An antibody facing this site on an amidohydrolase from Planctomycetota had to pair up charges of both signs while covering the nonpolar side chains among them. The surface was mostly helical, and it mixed arginine, lysine and glutamate with tryptophan, phenylalanine and leucine. All structures and binding outcomes described here came from computation, and none was measured.

Target sequence: MVEANDVERRITEELAHAWMVRTFVKHSPEAEDFPELMQVVRTIFDCSRAIEAREGNPEAMVAMLKKKLSKLRRAAEQFREDAPKASTHTNFVQAVISLDACIASLGRLAEVEIANLADSMGSADATPS

Starting antibody Fv: VH: EVQLVQSGAEVKKPGESLKISCKASGYTFTGYWIGWVRQMPGKGLEWMGIIYVDNSDTRYSPSFQGQVTISADKSISTAYLQWSSLKASDTAMYYCARLGLFYAAFAYWGQGTLVTVSS VL: DIQMTQSPSSLSASVGDRVTITCQASQDIEYHLNWYQQKPGKAPKLLIYDVDDLETGVPSRFSGSGSGTDFTLTISSLQPEDIATYYCQQTYDTNSMTFGQGTKVEIK

Predicted complex (target, then binder):
Amino acid sequence: MVEANDVERRITEELAHAWMVRTFVKHSPEAEDFPELMQVVRTIFDCSRAIEAREGNPEAMVAMLKKKLSKLRRAAEQFREDAPKASTHTNFVQAVISLDACIASLGRLAEVEIANLADSMGSADATPS
Amino acid sequence: EVQLVQSGAEVKKPGESLKISCKASGYTFTGYWIGWVRQMPGKGLEWMGIIYVDNSDTRYSPSFQGQVTISADKSISTAYLQWSSLKASDTAMYYCARLGLFYAAFAYWGQGTLVTVSS
Amino acid sequence: DIQMTQSPSSLSASVGDRVTITCQASQDIEYHLNWYQQKPGKAPKLLIYDVDDLETGVPSRFSGSGSGTDFTLTISSLQPEDIATYYCQQTYDTNSMTFGQGTKVEIK
């Protein structure tokens, strides 16, 4: 059981870590020579923007995360395959590890039960969703 | 949806004080930076400064440092831009805008407040 | 302050033309550059984040490029609804996130 504010904060933190990975990849010289790397960059951008647009509404934010999770997982899988083809630099090995960790944490957060949201809707921020 | 709604147009005389407002809704107000942007008639955009609402960390453009005060009231989700003594050169459109959650770009803008300062 | 200089100050082009706007920073700002579109009588709108990331809903005819001190906004095929003033903004220095002076785009 996780409080509504905790789940939003945790999702935001993991998205911030994923965003750092995308920024590293996007601005790497390897992305110029191996444009397939731009797929994960774009996917993280689009998914992060969609989830952020639901910030302030914990149920909607988790619902959007659940909706985007398969795309994020597929992008991380593709990146793991592409990264060693694009670079032998250890920073790319670490980027794969970091993104996999972020996606795993987001997966766990998508399954967290927010048991008290419905009970508190009448006395707290009641936002349509 | 994120909305920033600014207070109405103002007509003032030099030397008068003024405080204009930017009411935020549709997101967690304290978790974001709010900025102010000036646009003088027929001119470009000028970055004035930003405030992080949670802790009132406020940063000003050198051109505006000491000329205006940026503040926020968490209890009513409102940011403010304030002059203690207006000048005719303060005549401009003023926009509030919100940065993204973890990126430095103004993704959401208020509708603007026209301030006219004339004798 | 990091000064941002746009070129040209204004331009006129025909529908379908390729339009290029440049922005030059007074120092190396890496990739910390945004583009905004402002239509007459309206608030500005974020167009491009971080050199080349199009904001949601921005048509693919818009693109950005550059790094360091020299940046470009391109409209591959100008449309009537693209009549606006375009501004670059650096965010390398978060204590002074300066805009360029703007480029007004009109249809011939």

Residues are numbered sequentially along each chain, not by an antibody convention. Antibody residues carry the label VH or VL.

In the starting model, CDR-H3 laid VH L101, F102 and Y103 across target T12, L15, W19, R49 and E52, while VH R98 formed a salt bridge with target E52. VH T28 and Y32 met target E55. In CDR-L2, VL D50, D52, D53 and E55 faced the target's basic R22, K26 and R49, and the framework residue VL Y49 rested on target W19 and F45. Each variant was made from the best design so far, the incumbent, and compared with it.

The first variant combined VH Y32F with VL Y31H. The VH tyrosine had packed on target E55 and hydrogen-bonded to it, and the VL tyrosine had lain against target H27. The modelled interaction became stronger, and the variant became the incumbent. VH F32 kept the packing without the hydrogen bond, VL H31 added a hydrogen bond to target H27, and VH F102 reached target T12. An imidazole can both pack and hydrogen-bond, which may have suited its histidine partner, although neither substitution was tested alone.

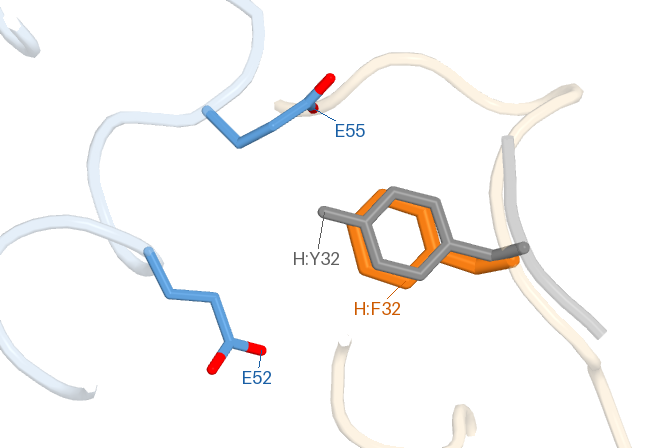
VH Y32F beside target E52 and E55, with the old side chain gray, the new one orange and target residues blue. These views use one predicted model apiece and draw its polar contacts as dashes; the text counts only contacts that most of the models share.

VL D50F/T56V altered two positions in CDR-L2. VL D50 had bound target K26 through a salt bridge and a backbone hydrogen bond, and had hydrogen-bonded to target H27. VL T56 had only grazed target R49. The variant ranked far lower, and the model could not place it with confidence. A bulky nonpolar ring in place of a well-paired carboxylate was the likelier cause, though the valine could not be excluded.

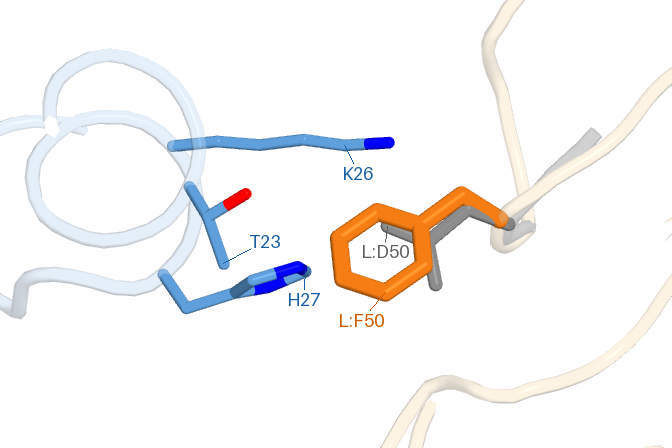
VL D50F laid onto the earlier design's pose, with target T23, K26 and H27.

In VH F32E/VL D53E, the outgoing phenylalanine had packed on target E55, while the aspartate had formed salt bridges with target R22 and K26 and touched F45. The modelled interaction was far weaker, with no dependable pose. A glutamate at VH 32 may have been repelled by target E55, and the longer acid at VL 53 may have fitted poorly.

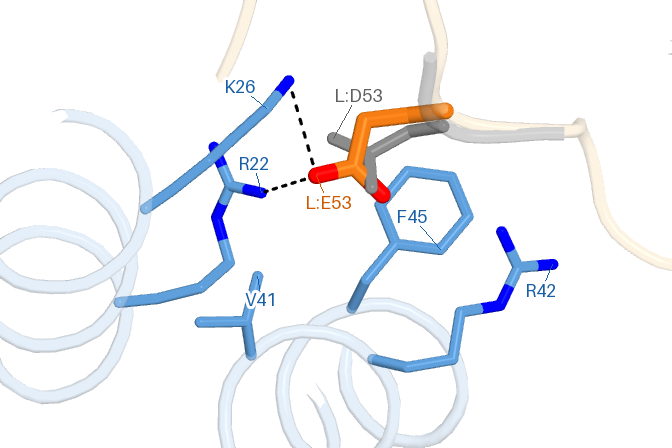
VL D53E among target R22, K26, V41, R42 and F45.

VH G100N placed a side chain on a CDR-H3 glycine that had barely met target E52. This single substitution ranked far lower and left the binding pose uncertain. Glycine fits tight spaces and adopts backbone angles difficult for most residues, so the loop probably depended on one of these properties.

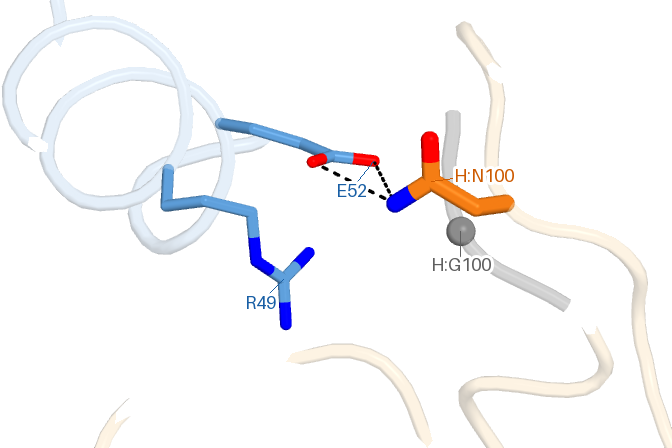
VH G100N near target R49 and E52.

VL Y49T/D53E changed the tyrosine covering target W19 and F45, along with the aspartate paired with target R22 and K26. The modelled interaction weakened greatly. VL E53 retained those salt bridges and reached target R42, and further bridges joined VL D50 to target R22 and VH R98 to target E55. VL T49, however, only brushed target K26 and F45. The added ion pairs apparently could not replace the aromatic packing, although D53E, present in both this and an earlier poor variant, may have carried its own cost.

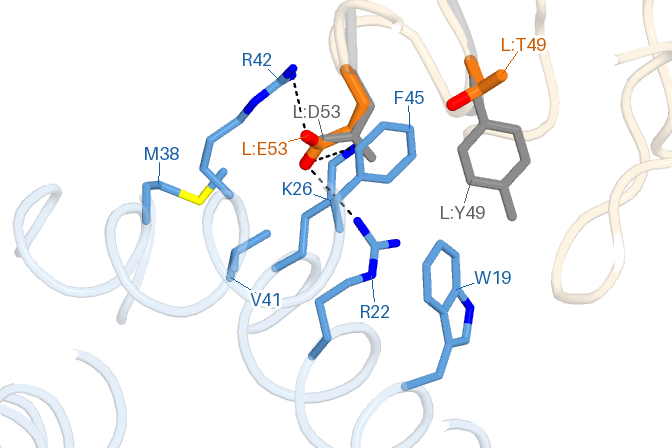
VL D53E and Y49T with target W19, R22, K26, M38, V41, R42 and F45.

VH T28N/F102L replaced a threonine hydrogen-bonded to target E55 and a phenylalanine spread over target T12, L15, A16 and W19. It ranked below the incumbent. VH N28 kept only the backbone hydrogen bond. VH L102 gained a backbone hydrogen bond to target W19 and preserved most of the packing, but lost T12. Either the missing side-chain bond or the smaller nonpolar surface could have explained the decline.

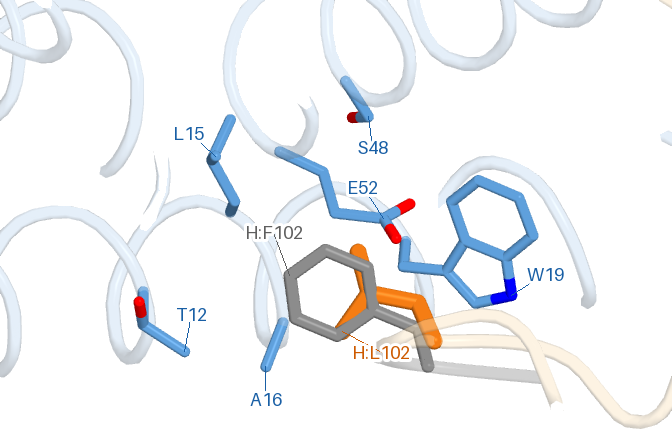
VH F102L against target T12, L15, A16, W19, S48 and E52.

VL T56D introduced an acid where the threonine had lightly touched target R49. The modelled interaction was essentially unchanged, and the incumbent stayed. The aspartate made no lasting contact, so merely placing an opposite charge nearby had not produced a salt bridge.

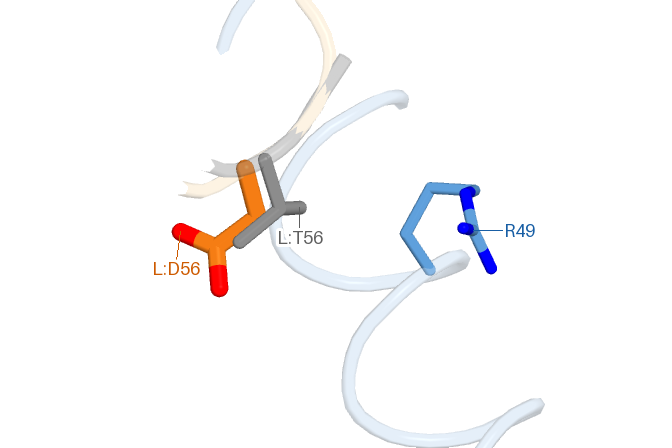
VL T56D and target R49.

VH A104P changed a CDR-H3 alanine that had no steady contact with the target. The variant ranked higher and was carried forward. The proline made no steady contact either, and VH F102 lost its packing on target T12, so the contacts did not explain the gain. Because proline restricts the backbone, it may have favored a loop shape suited to binding.

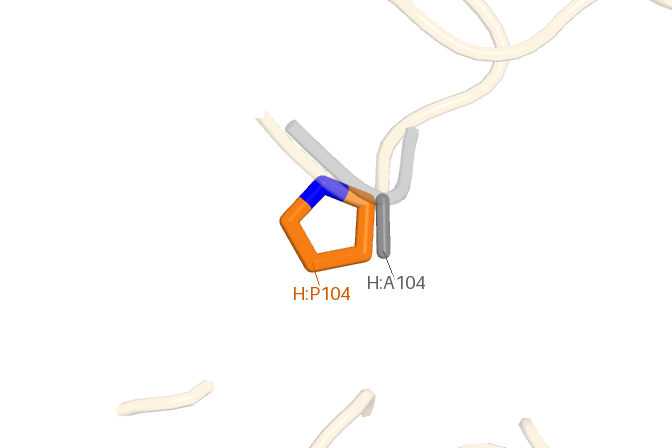
VH A104P, with no target residue close enough to be drawn.

VH V53P/D54G altered neighboring CDR-H2 residues, neither of which had engaged the target. The ranking held about level, and the pair was not kept. Both new residues remained out of contact, and a backbone hydrogen bond that appeared between VL L54 and target R42 brought no evident benefit.

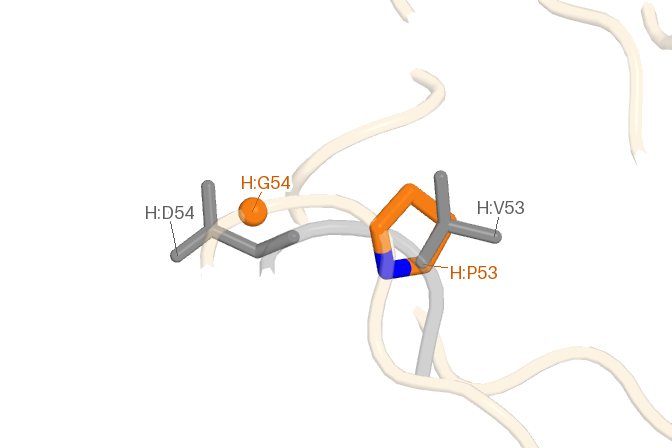
VH V53P and D54G, with no target residue within drawing range.

VH F32R/VL D50N exchanged the ring on target E55 for a base, and the acid bound to target K26 and H27 for an amide. The modelled interaction got weaker. VL N50 preserved the hydrogen bonds but lost the salt bridge. VH R32 and R98 both paired with target E55, and VH Y27 packed on it, while VH T28 lost its hydrogen bonds there. The new ion pairs thus came at the expense of existing bonds, and either substitution could have been responsible for the net loss.

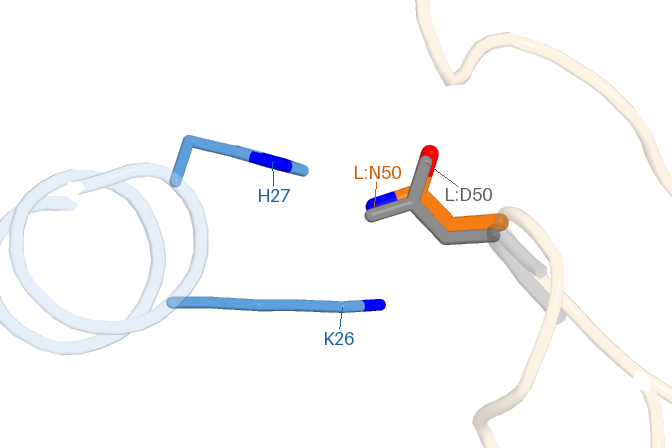
VL D50N beside target K26 and H27.

VL D52S removed another of the acids that formed salt bridges with target K26. This variant ranked about the same and did not displace the incumbent. The serine hydrogen-bonded to the lysine instead. With VL D50 and D53 still present, the charge at VL 52 was probably redundant.

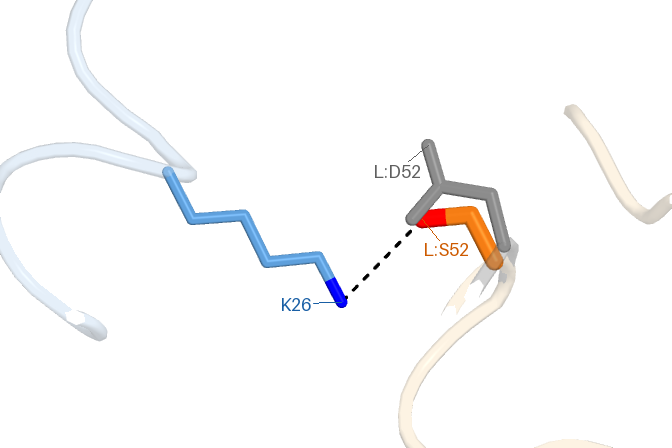
VL D52S and target K26.

VL D50Y/D53S replaced those other acids, which between them had engaged target R22, K26, H27 and F45. The ranking fell sharply, and no reliable pose emerged. Stripping so much negative charge from opposite a basic patch was a plausible cause, as was the bulk of the tyrosine.

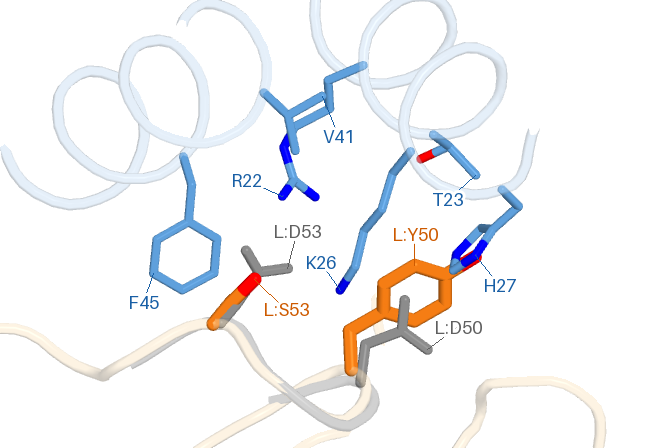
VL D53S and D50Y laid onto the earlier design's pose, with target R22, T23, K26, H27, V41 and F45.

VH F32Y/Y103P restored the original tyrosine in place of the phenylalanine on target E55. It also replaced a tyrosine that had packed on target W19 and R49 and hydrogen-bonded to R49. The modelled interaction became much stronger, making this the new incumbent. VH P103 packed on target W19 and F45, and VH Y32 now packed on and hydrogen-bonded to target E52. VH F102 extended to target T12 and S48 and gained a backbone hydrogen bond to E52, while the VH R98 salt bridge and VH L101 packing at E52 disappeared. The adjacent prolines may have seated CDR-H3 more snugly, but their effect could not be separated from that of the restored hydroxyl.

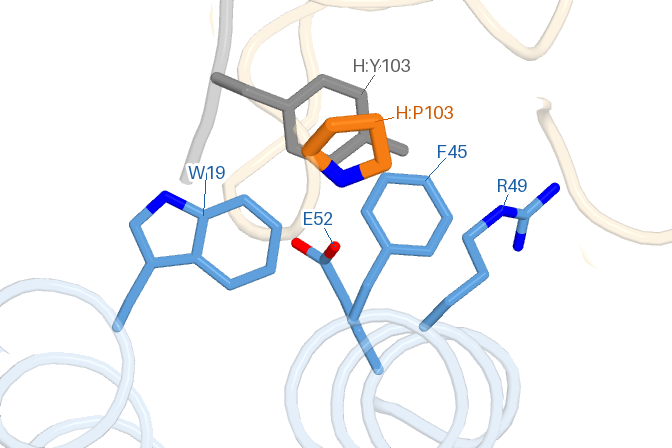
VH Y103P with target W19, F45, R49 and E52.

VH G100Y/F102W enlarged both the glycine near target E52 and the phenylalanine now touching target T12, L15, A16, W19, S48 and E52. It ranked far lower and could not be docked convincingly. Since asparagine alone at VH 100 had fared similarly, losing the glycine may have been sufficient, which left the effect of tryptophan unknown.

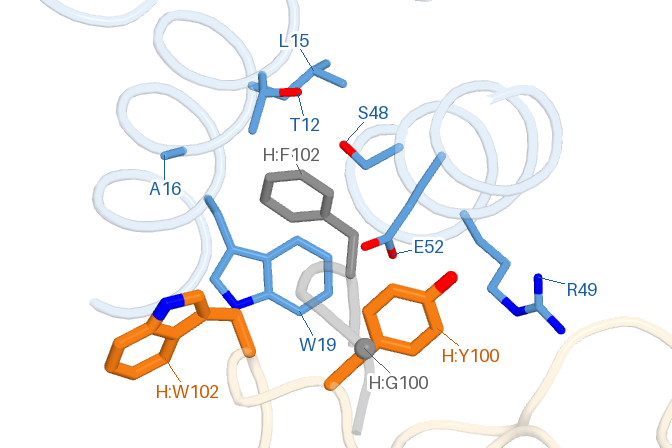
VH F102W and G100Y laid onto the earlier design's pose, with target T12, L15, A16, W19, S48, R49 and E52.

VH L101I changed a residue whose remaining contact was a backbone hydrogen bond to target E52. The modelled interaction hardly moved, and leucine was retained. Isoleucine made the same bond, consistent with a contact that depended little on side-chain branching.

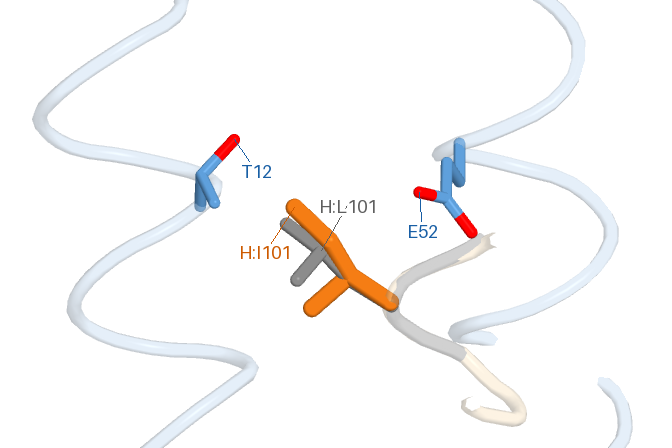
VH L101I near target T12 and E52.

VH A107S added a hydroxyl to an alanine at the fringe of target R49. The variant ranked alongside the incumbent and was set aside. Serine touched the arginine just as lightly, apparently adding nothing useful.

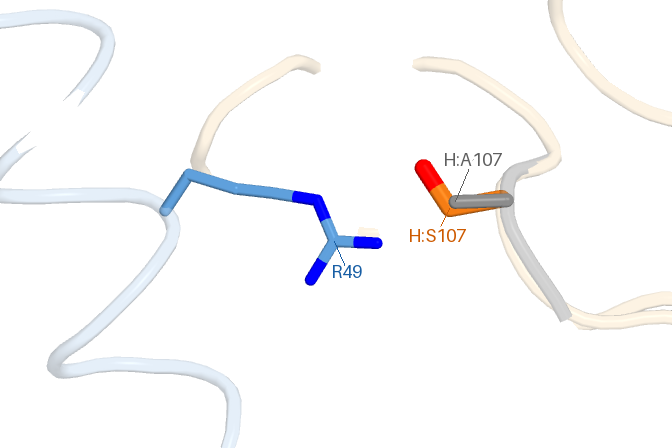
VH A107S and target R49.

VH A107K/VL H32F replaced that same alanine and a histidine with no steady target contact. A weaker modelled interaction resulted. VH K107 formed a salt bridge with target E52 but lay close to the like charge of R49, and VL F32 remained out of contact. VH Y32 lost its hold on target E52 and VH T28 its side-chain bond to target E55, despite new contacts from VH V2, F29 and R98. Repulsion and competition for the glutamate were plausible causes, though the lysine was not tested alone.

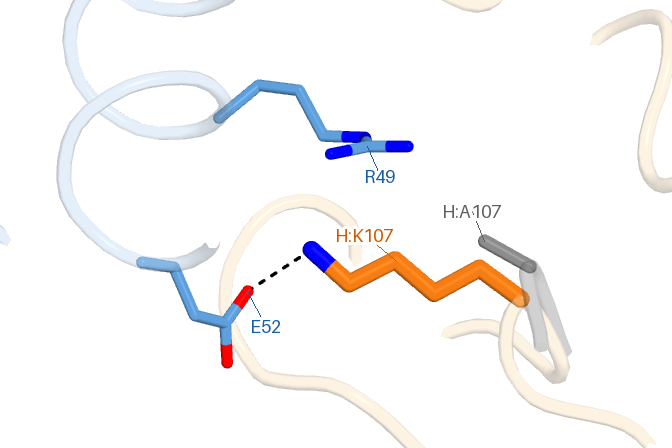
VH A107K with target R49 and E52.

The best design overall was therefore the incumbent established by VH F32Y/Y103P. It differed from the start by VH Y103P/A104P and VL Y31H, with VH 32 back at tyrosine. It ranked far above the start, and its interface was predicted with confidence. In that model VH P104 also packed on target W19, and VH Y108 packed on and hydrogen-bonded to target R49.

Final antibody Fv: VH: EVQLVQSGAEVKKPGESLKISCKASGYTFTGYWIGWVRQMPGKGLEWMGIIYVDNSDTRYSPSFQGQVTISADKSISTAYLQWSSLKASDTAMYYCARLGLFPPAFAYWGQGTLVTVSS VL: DIQMTQSPSSLSASVGDRVTITCQASQDIEHHLNWYQQKPGKAPKLLIYDVDDLETGVPSRFSGSGSGTDFTLTISSLQPEDIATYYCQQTYDTNSMTFGQGTKVEIK

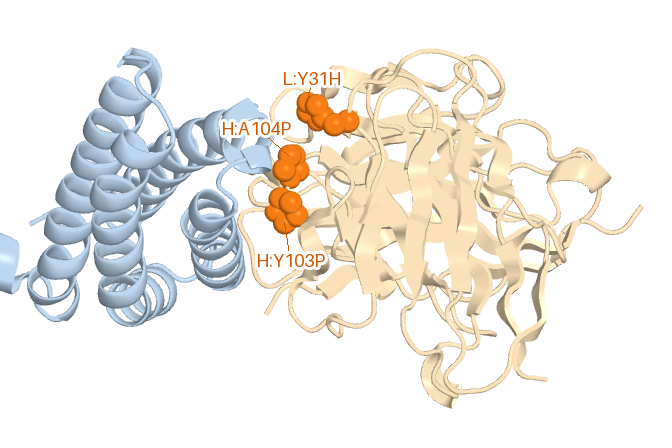
The final complex, with the target pale blue, the antibody pale orange and the side chains that differ from the start as orange spheres.

For this target, the predictions favored a compact CDR-H3, with glycine at VH 100, phenylalanine at VH 102 over target T12, L15, A16 and W19, and prolines at VH 103 and 104 against W19. They favored the aromatic VL Y49 on target W19 and F45, aspartates at VL 50 and 53 facing target K26 and R22, and histidine at VL 31 beside target H27. Target E52 and E55 were well served by backbone hydrogen bonds and the neutral hydroxyls of VH Y32 and T28, while VL E55 paired with target R49 but was never varied. VL 52, VL 56, VH 101 and CDR-H2 tolerated modest changes.

The predictions argued against replacing VH G100. With less certainty, because the substitutions came in pairs, they also disfavored removing the VL D50 charge, lengthening VL D53, shrinking VL Y49 or VH F102, and placing a charge at VH 32 or a lysine at VH 107. Extra salt bridges did not improve the ranking when established packing or hydrogen bonds were lost with them.